Antibody substitutions against a Saitozyma ABM domain

The target is an ABM domain-containing protein from Saitozyma: MPSGFIVFASMRARPGRVRDIIDLLKSVVAASRSEKGTIQYQLAEGIDDPDEIRLWEEYASEEAFLSHKDSQYFQAFADSMGELIVAGSWRSEKYSLVEKI

The starting antibody Fv, numbered sequentially along its heavy (H:) and light (L:) chains, is: VH: DVQLQESGPSLVKPSQTLSLTCSVTGDSIKSNFWSWIRKFPGNRLEYMGFVLNKLYKHYNPSLKSRISITRDTSKNQYYLDLNSVTTEDTATYYCANLQQGYWGQGTLVTVSA VL: DIVLTQSPATLSVTPGNSVSLSCRASQSVRNALHWYQQKSHESPRLLIKYADELLSGIPSRFSGSGSGTDFTLSINSVETEDFGMYFCQQNTYSQNTFGGGTKLEIK

Folding the sequences together gives this model.
């Protein structure tokens, strides 16, 4: 049973909304770190294009990830997407951790 | 240490607006989820809603038409407004951060003519 | 709406005996089920988060189990300080709900 269920997510902020997304996501990150099975949850914005937002997420298992998706904290972000991000820019890609340093 | 403290009237007349303040010390309300919960006579707890920022608030659907939760980050306070109260709104009201397990001491609000 | 049903409504126990309190959800909440204790004239106190994670400072005689829809709070060798109300709470799907509570009282 592999440990390390990895999610890389990305989105593009609507014009003038990047601070709103960052503020919301900081609270999601804080809540996610207290969830059982969340190992790492990192939020970044682009240096060359600050409207580009990236998330790096690591969970102990797929079940932990699914519990995060069903959390009220993720749902707060999901409910806000239409107002805050460019339509169609949300991407979420799942990976299995192959090597740990 | 994080402390939450409710303040506001203990008696409200039917049809008026119940307004409460939660003062938070030891942590900033700029992030995290800040909630209101109430306990009715008979020990039933009801989650009322939370505020995160001006863009994102979540309310219990049963209260949606009557409730407003707002915040003032410069005062580190958040607020409950419950409109058009009836005697059924008599309860002990708590402010809380549920994720961290922090609760205020609670304030009893009685709605009566 | 996710309804949490706690049973029994009242549980009478002699100190030293063990008890189990039930919380059933109307649909899956996965592991997002939390347990609170509330004694008279006190605010609720979080005991267990995410079904089975005991908070720091809570006595080890408390434990939680379950997932999905069926959850149990167990108290091994009840002490007199344990009497009071116990609530379950879930926070999935943009909702927060509490169970109706179980009153733990001296037999």
């Amino acid at each position: 049973m592999p440990s390390g269920f990895i999610v890389f997510a990305s989105m593009r902020a609507r014009p003038g909304r990047v601070r709103d997304i960052i503020d919301l996501l900081k609270s999601v990150v804080a809540a996610s770190r207290s969830e059982k099975g969340t190992i790492q949850y990192q939020l970044a914005e682009g240096i060359d294009d600050p409207d580009e937002i990236r998330l790096w997420e690591e969970y102990a298992s797929e079940e932990a990830f699914l519990s995060h998706k069903d959390s009220q904290y993720f749902q707060a972000f999901a409910d806000s997407m239409g107002e805050l991000i460019v339509a169609g820019s949300w991407r979420s890609e799942k990976y299995s951790l192959v090597e740990k340093i | 240490d994080v402390q939450l403290q409710e303040s506001g009237p203990s008696l409200v007349k039917p049809s008026q607006t119940l307004s409460l303040t939660c003062s938070v010390t030891g942590d900033s309300i700029k992030s995290n989820f800040w909630s209101w919960i109430r306990k009715f006579p008979g020990n039933r707890l009801e989650y009322m809603g939370f505020v995160l920022n001006k863009l994102y608030k979540h309310y219990n659907p049963s209260l949606k038409s009557r409730i407003s939760i707002t915040r003032d980050t410069s005062k580190n306070q958040y607020y409950l407004d419950l409109n058009s109260v009836t005697t059924e709104d008599t309860a002990t009201y708590y402010c809380a951060n549920l994720q961290q397990g922090y609760w205020g001491q609670g304030t009893l609000v009685t709605v009566s003519a | 709406d996710i309804v949490l049903t706690q049973s029994p409504a009242t549980l009478s126990v002699t100190p030293g005996n063990s008890v189990s309190l039930s919380c059933r959800a109307s649909q899956s909440v996965r592991n997002a089920l939390h347990w609170y204790q509330q004694k008279s004239h006190e605010s609720p106190r979080l005991l267990i988060k995410y079904a089975d994670e005991l908070l720091s400072g809570i006595p080890s005689r408390f434990s939680g189990s379950g997932s999905g829809t069926d959850f149990t709070l167990s108290i091994n060798s009840v002490e007199t300080e344990d009497f009071g109300m116990y609530f379950c709470q879930q926070n999935t799907y943009s909702q927060n709900t509490f169970g109706g509570g179980t009153k733990l009282e001296i037999k």

All structures and binding effects here come from computation, not measurement.

Is predicted binding tighter or looser after L:N91G/L:Y93G? In CDR-L3, L:Asn91 and L:Tyr93 make backbone hydrogen bonds to the target's Gln72 and Asp70 (target residues carry no prefix), and the tyrosine also packs on Asp70. Neither, really. Both glycines keep the backbone bonds, which probably explains why the side chains can go. The starting design remains the current lead.

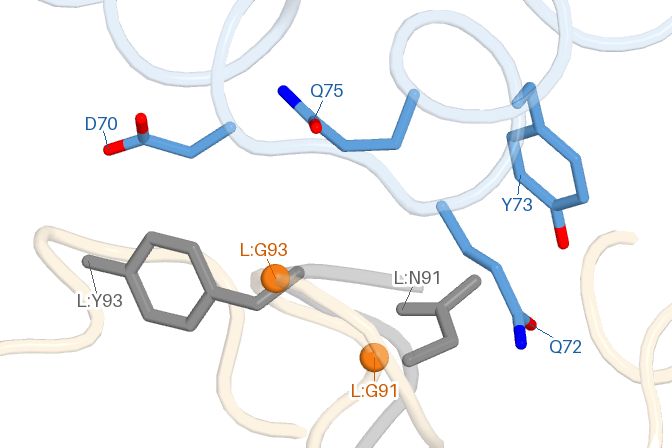
L:N91G/L:Y93G near Asp70 and Gln72, with old side chains in gray, new ones in orange and target residues in blue. Each close-up shows one of several predicted models, with close polar atoms joined by dashes; the text follows the consensus of the predictions, so the two can differ.

Does L:R30A/L:S94Y leave modelled binding intact? L:Arg30 forms salt bridges with Glu63 and Asp70 and lies against Leu66 and Ser67, while L:Ser94 only grazes Gln72 and Gln75. No, it impairs binding. The variant has no reliable modelled position on the target. Removing a positive charge from this acidic patch is a plausible cause, though the bulky tyrosine may contribute.

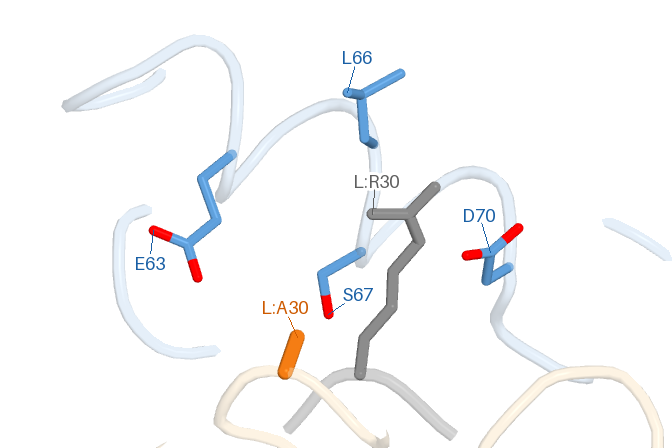
L:R30A beside Glu63, Leu66, Ser67 and Asp70.

Is H:F50H/L:N31H/L:K49T predicted to out-bind the current lead? L:Asn31 hydrogen-bonds to Ser67, while H:Phe50 just reaches Gln72 and L:Lys49 brushes Ser34. No, it ties. L:His31 trades the hydrogen bond for packing on Lys36, H:His50 stays marginal, and L:Thr49 has no lasting contact. Small gains and losses seem to cancel, and the lead stays.

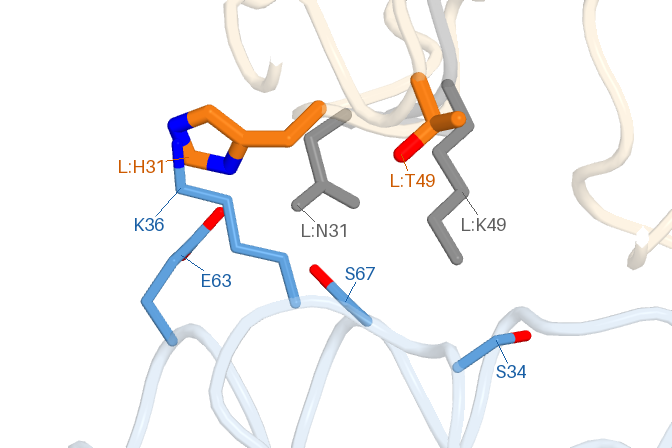
L:N31H/L:K49T with Ser34, Lys36 and Ser67.

Does H:H58N/H:Q99L gain or lose predicted affinity? H:His58 has no steady contact, and H:Gln99, in CDR-H3, packs on Tyr73 and hydrogen-bonds to it. It gains affinity and becomes the current lead. H:Leu99 gives up the bond but packs on both Ala31 and Tyr73, a surface that plausibly prefers a hydrophobic partner. H:Asn58 lightly touches Gln72, and H:Leu55 shifts from Asp20 to Glu83, so the leucine at H:99 cannot take sole credit.

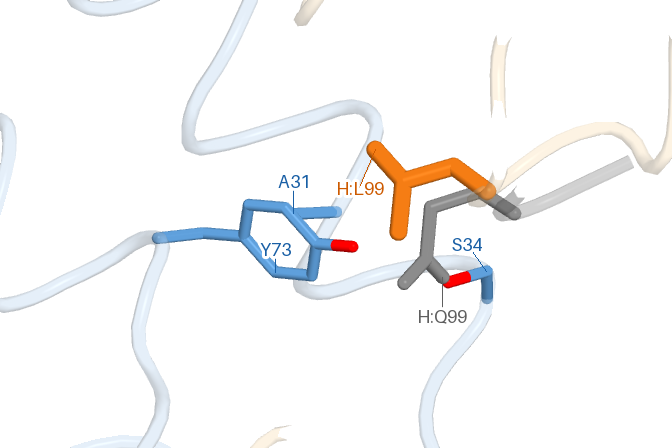
H:Q99L among Ala31, Ser34 and Tyr73.

Say we introduce H:N32H/L:Y93Q, where H:Asn32 makes a backbone hydrogen bond to Ser27 and L:Tyr93 rests on Asp70 and Gln75. Gain, loss, or no real change in predicted binding? Loss. H:His32 only skims Ser27, and L:Gln93 keeps its backbone bond to Asp70 without the packing. Since the tyrosine was expendable in the first step, the histidine may be the poorer fit.

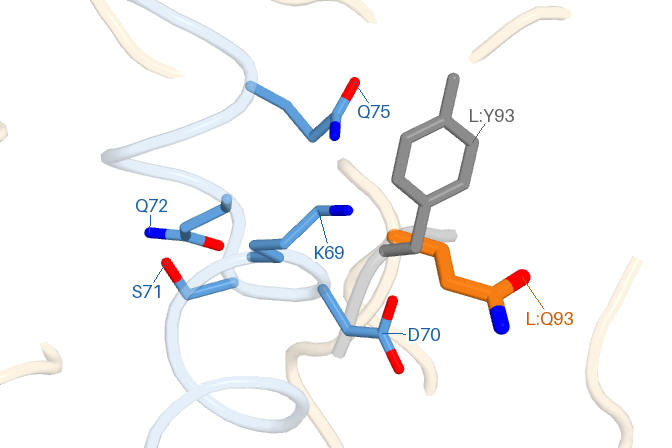
L:Y93Q near Asp70, Gln72 and Gln75.

Does H:N32Y/L:E53D/L:Y93E give the target a stronger predicted partner? H:Asn32 and L:Tyr93 have the contacts just described, and L:Glu53 sits at the fringe of Lys36. No, a weaker one. No dependable arrangement of the complex emerges. Glutamate near Asp70 could be repelled, or a ring at H:32 could fit badly, but these possibilities cannot be separated.

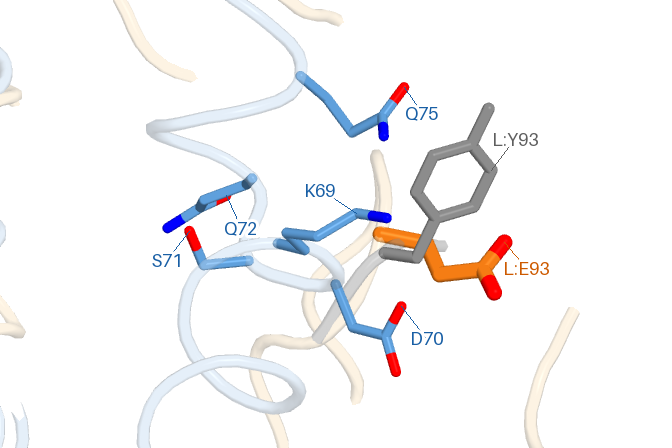
L:Y93E near Lys69, Asp70 and Gln72.

Is modelled binding tighter or looser after H:Y56L/L:N91G/L:T92S? In CDR-H2, H:Tyr56 packs on Ala76 and Asp79 and hydrogen-bonds to the latter. L:Asn91 bonds to the Gln72 backbone, and L:Thr92 grazes Asp70 through Gln72. Looser. H:Leu56 finds Leu24, Ala76 and Phe77 but makes no hydrogen bond, and H:Leu55 loses Glu83. L:Gly91 keeps its bond and L:Ser92 remains peripheral, so losing the tyrosine is the likeliest cost.

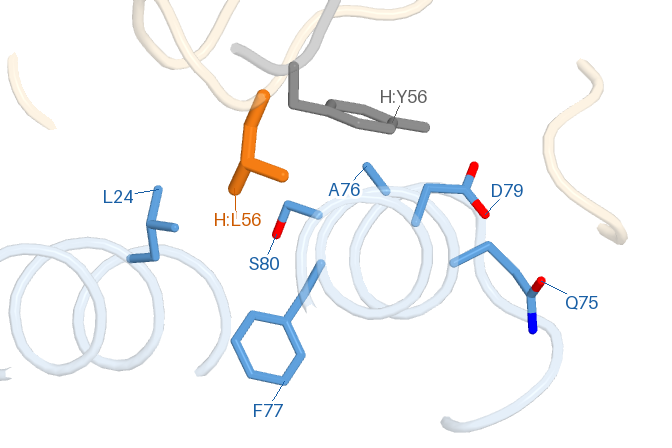
H:Y56L among Leu24, Ala76, Phe77 and Asp79.

Does H:N32M/H:L55K/H:Y56R leave predicted binding intact? The outgoing residues meet Ser27, Glu83, and Ala76 with Asp79, respectively. No, it impairs binding. H:Lys55 and H:Arg56 form salt bridges with Glu83 and Asp79, but the earlier packing disappears, and H:Met32 only brushes Ser27 and Ala30. Water competes for exposed charges, so such bridges may not repay the loss of hydrophobic contact.

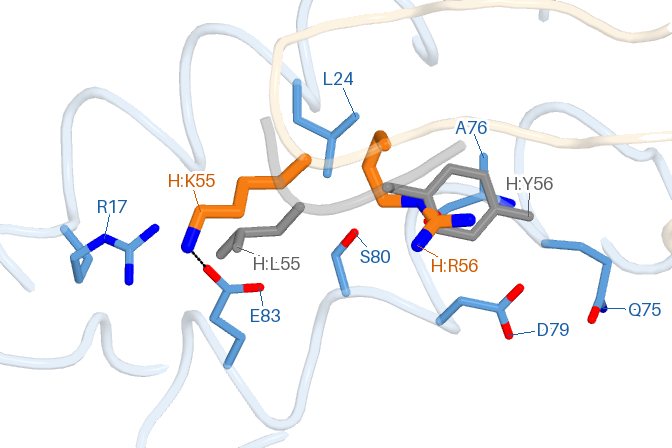
H:L55K/H:Y56R near Ala76, Asp79 and Glu83.

Can L:N91G/L:Y93R out-bind the current lead in the model? The asparagine and tyrosine hold the backbones of Gln72 and Asp70, with the ring lying on Asp70 and Gln75. No, it ties. Both backbone bonds survive, and L:Arg93 forms no salt bridge. Again this loop appears to work mainly through its main chain.

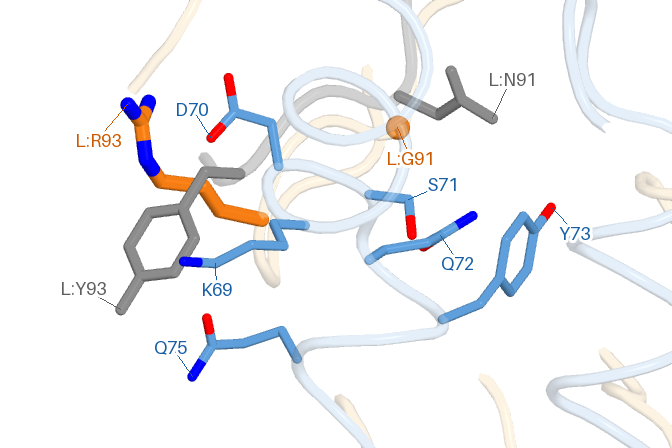
L:N91G/L:Y93R near Asp70, Gln72 and Gln75.

Does H:S31I/H:L99F/L:N31D gain or lose computed affinity? H:Ser31 hydrogen-bonds to the Asp23 backbone, H:Leu99 covers Ala31 and Tyr73, and L:Asn31 now only brushes Lys36 and Ser67. Neither; affinity is about unchanged. H:Ile31 exchanges the bond for packing on Lys26, H:Phe99 touches the same pair as leucine, and L:Asp31 stays marginal, while L:Arg30 loses its bridge to Glu63. Either hydrophobic residue seems acceptable at H:99, and the lead keeps leucine.

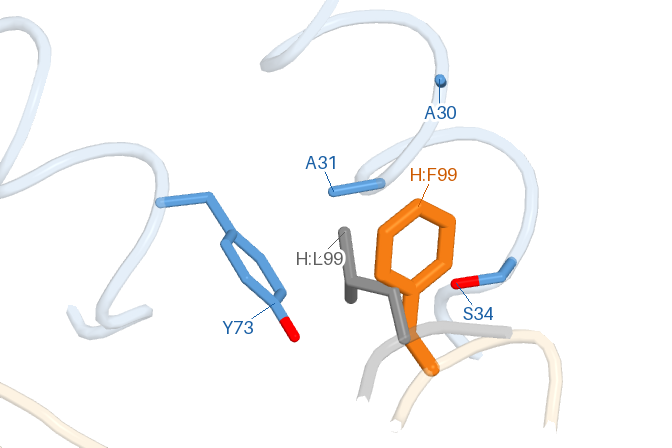
H:L99F among Ala30, Ala31, Ser34 and Tyr73.

Say we introduce L:N31D/L:A32I/L:Y93G, where L:Asn31 grazes Lys36 and Ser67, L:Ala32 has no stable contact, and L:Tyr93 lies on Asp70 and Gln75. Gain, loss, or no real change in predicted binding? Gain, and this becomes the current lead. L:Ile32 packs on Ser67, Asp70 and Ser71, L:Asp31 hydrogen-bonds to Ser67, and L:Gly93 keeps the backbone bond. The bridge from L:Arg30 to Glu63 goes. The other two substitutions appeared earlier in ties, so isoleucine filling unused space is an attractive explanation, though it is never tested alone.

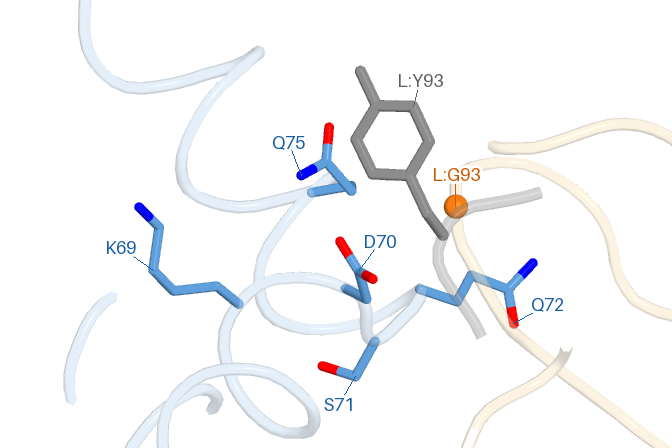
L:Y93G near Asp70, Ser71 and Gln75.

Does H:S31Y/H:N32K/H:N53S give the target a stronger predicted partner? H:Ser31 lightly touches Asp23, Lys26 and Ser27, H:Asn32 has its backbone bond to Ser27, and H:Asn53 skims Leu24 and Ser80. Yes, a stronger partner, which takes over as the current lead. H:Tyr31 packs on Lys26 and now supplies the backbone bond to Ser27, while H:Lys32 and H:Ser53 contribute little directly. Nearby, H:Tyr56 leaves its bond with Asp79 and packs on Leu24, and H:Tyr47 gains Gln72. The benefit may lie in this wider resettling as much as in the new ring.

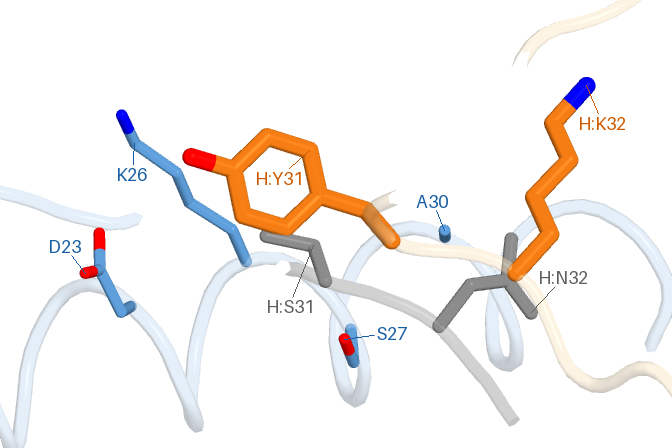
H:S31Y/H:N32K beside Asp23, Lys26 and Ser27.

Is predicted binding tighter or looser after H:L55F/L:N91S/L:N96A? H:Leu55 packs on Glu83 and Leu84, with a backbone bond to Ser80, while both asparagines hydrogen-bond to Gln72 and pack on it. Looser. H:Phe55 adds contacts with Arg17 and Asp20, but L:Ser91 retains only the backbone bond and L:Ala96 hardly reaches Gln72. H:Tyr47 and H:Asn58 also stop packing there. Loosening the cluster around Gln72 probably outweighs what the larger ring adds.

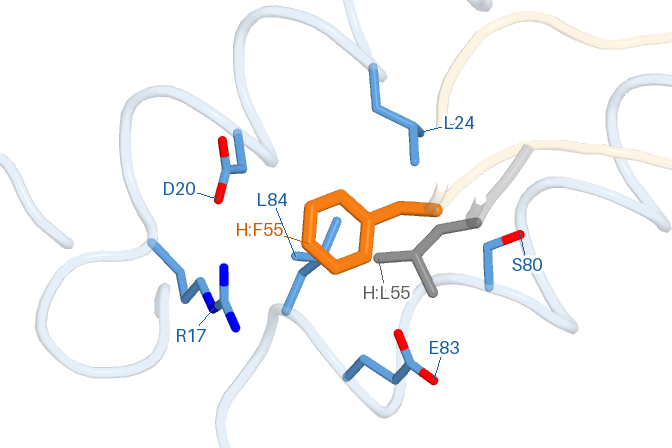
H:L55F among Arg17, Asp20, Glu83 and Leu84.

Does H:L52H/H:Y56L/L:G93R leave computed binding intact? H:Leu52 grazes Ser27, and L:Gly93 bonds to the Asp70 backbone. H:Tyr56 now packs on Leu24, Ser27, Val28, Ala76 and Phe77 and hydrogen-bonds to the Tyr73 backbone. No, it impairs binding. H:His52 gains packing and a hydrogen bond at Ser27, and L:Arg93 bridges to Asp70, but H:Leu56 loses Ser27, Val28 and the bond to Tyr73. L:Asp31 also loses a salt bridge with Lys36. Leucine is probably too short to fill the tyrosine's place.

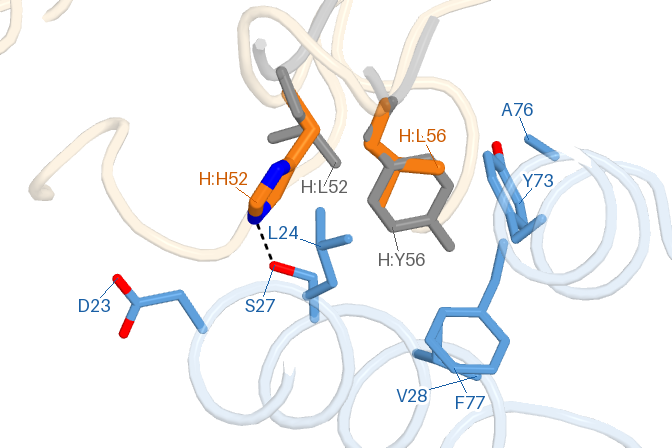
H:L52H/H:Y56L with Leu24, Ser27, Val28, Tyr73 and Phe77.

Is H:Y56W/H:L98G/L:I32F expected to out-bind the current lead? H:Tyr56 occupies that same site, H:Leu98 just reaches Tyr73, and L:Ile32 rests on Ser67 and Asp70. No, it falls far short. The model cannot place this variant with confidence, so contacts offer no explanation. Larger rings may crowd two snug sites, and glycine may make CDR-H3 too flexible.

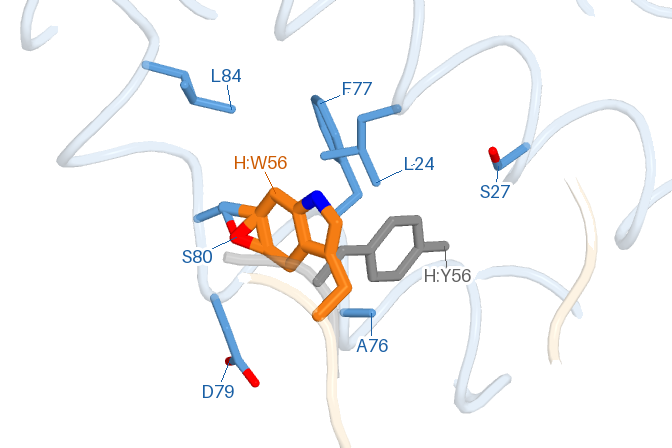
H:Y56W near Leu24, Ser27, Ala76 and Phe77.

Does H:Y56L/L:N91G/L:N96T gain or lose predicted affinity? The tyrosine sits between Leu24 and Phe77, and both asparagines press on Gln72 and hydrogen-bond to it. It loses a great deal. H:Leu56 again misses Ser27, Val28 and Tyr73. L:Gly91 and L:Thr96 keep the bonds to Gln72 but not the packing, which H:Tyr47 and H:Asn58 also lose. Weakening two anchors together may account for the size of the drop.

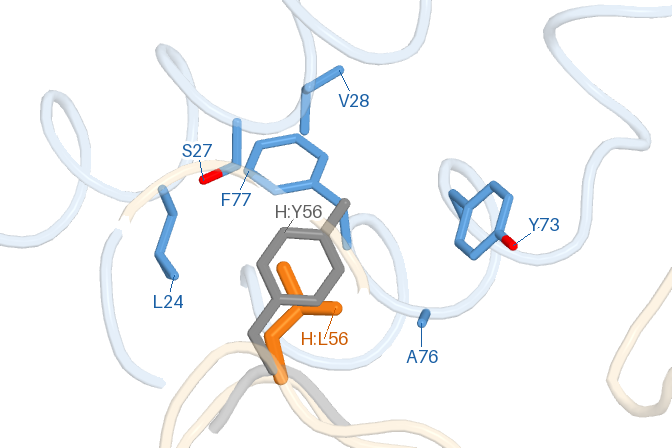
H:Y56L with Leu24, Ser27, Val28, Tyr73 and Phe77.

The best design carries H:S31Y/H:N32K/H:N53S/H:H58N/H:Q99L and L:N31D/L:A32I/L:Y93G. Its interface is modelled with confidence, and it is predicted to bind far better than the start: VH: DVQLQESGPSLVKPSQTLSLTCSVTGDSIKYKFWSWIRKFPGNRLEYMGFVLSKLYKNYNPSLKSRISITRDTSKNQYYLDLNSVTTEDTATYYCANLLQGYWGQGTLVTVSA VL: DIVLTQSPATLSVTPGNSVSLSCRASQSVRDILHWYQQKSHESPRLLIKYADELLSGIPSRFSGSGSGTDFTLSINSVETEDFGMYFCQQNTGSQNTFGGGTKLEIK

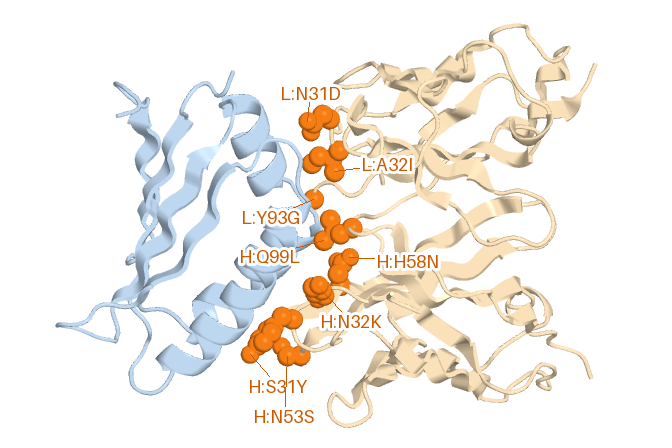
The whole final complex, with the target in pale blue, the binder in pale orange and side chains that differ from the start as orange spheres.

The predictions favor close packing against this largely helical surface, though every step changes several residues and individual roles are inferred. On the heavy chain, they favor tyrosine at H:56, filling the site lined by Leu24, Val28, Ala76 and Phe77 and bonding to the Tyr73 backbone. Every variant replacing it fares worse. They also favor a hydrophobic residue at H:99, joining H:Phe33 over Ala31 and Tyr73, with H:Tyr31 against Lys26 and H:Leu55 against Glu83 and Leu84.

Gln72 is best enclosed by H:Tyr47, H:Phe50, H:Asn58, L:Asn91 and L:Asn96, which supply both hydrogen bonds and packing. On the light chain, the models favor L:Arg30 and L:Ile32 beside Ser67 and Asp70, and acidic residues at L:31 and L:52 facing Lys36. Glycine suffices at L:93, where the backbone does the bonding.

The predictions argue against trading packing for exposed salt bridges in CDR-H2, shrinking L:Asn96, removing L:Arg30, or enlarging already snug side chains. Extra contacts elsewhere do not rescue variants that weaken the H:56 site or the cluster around Gln72.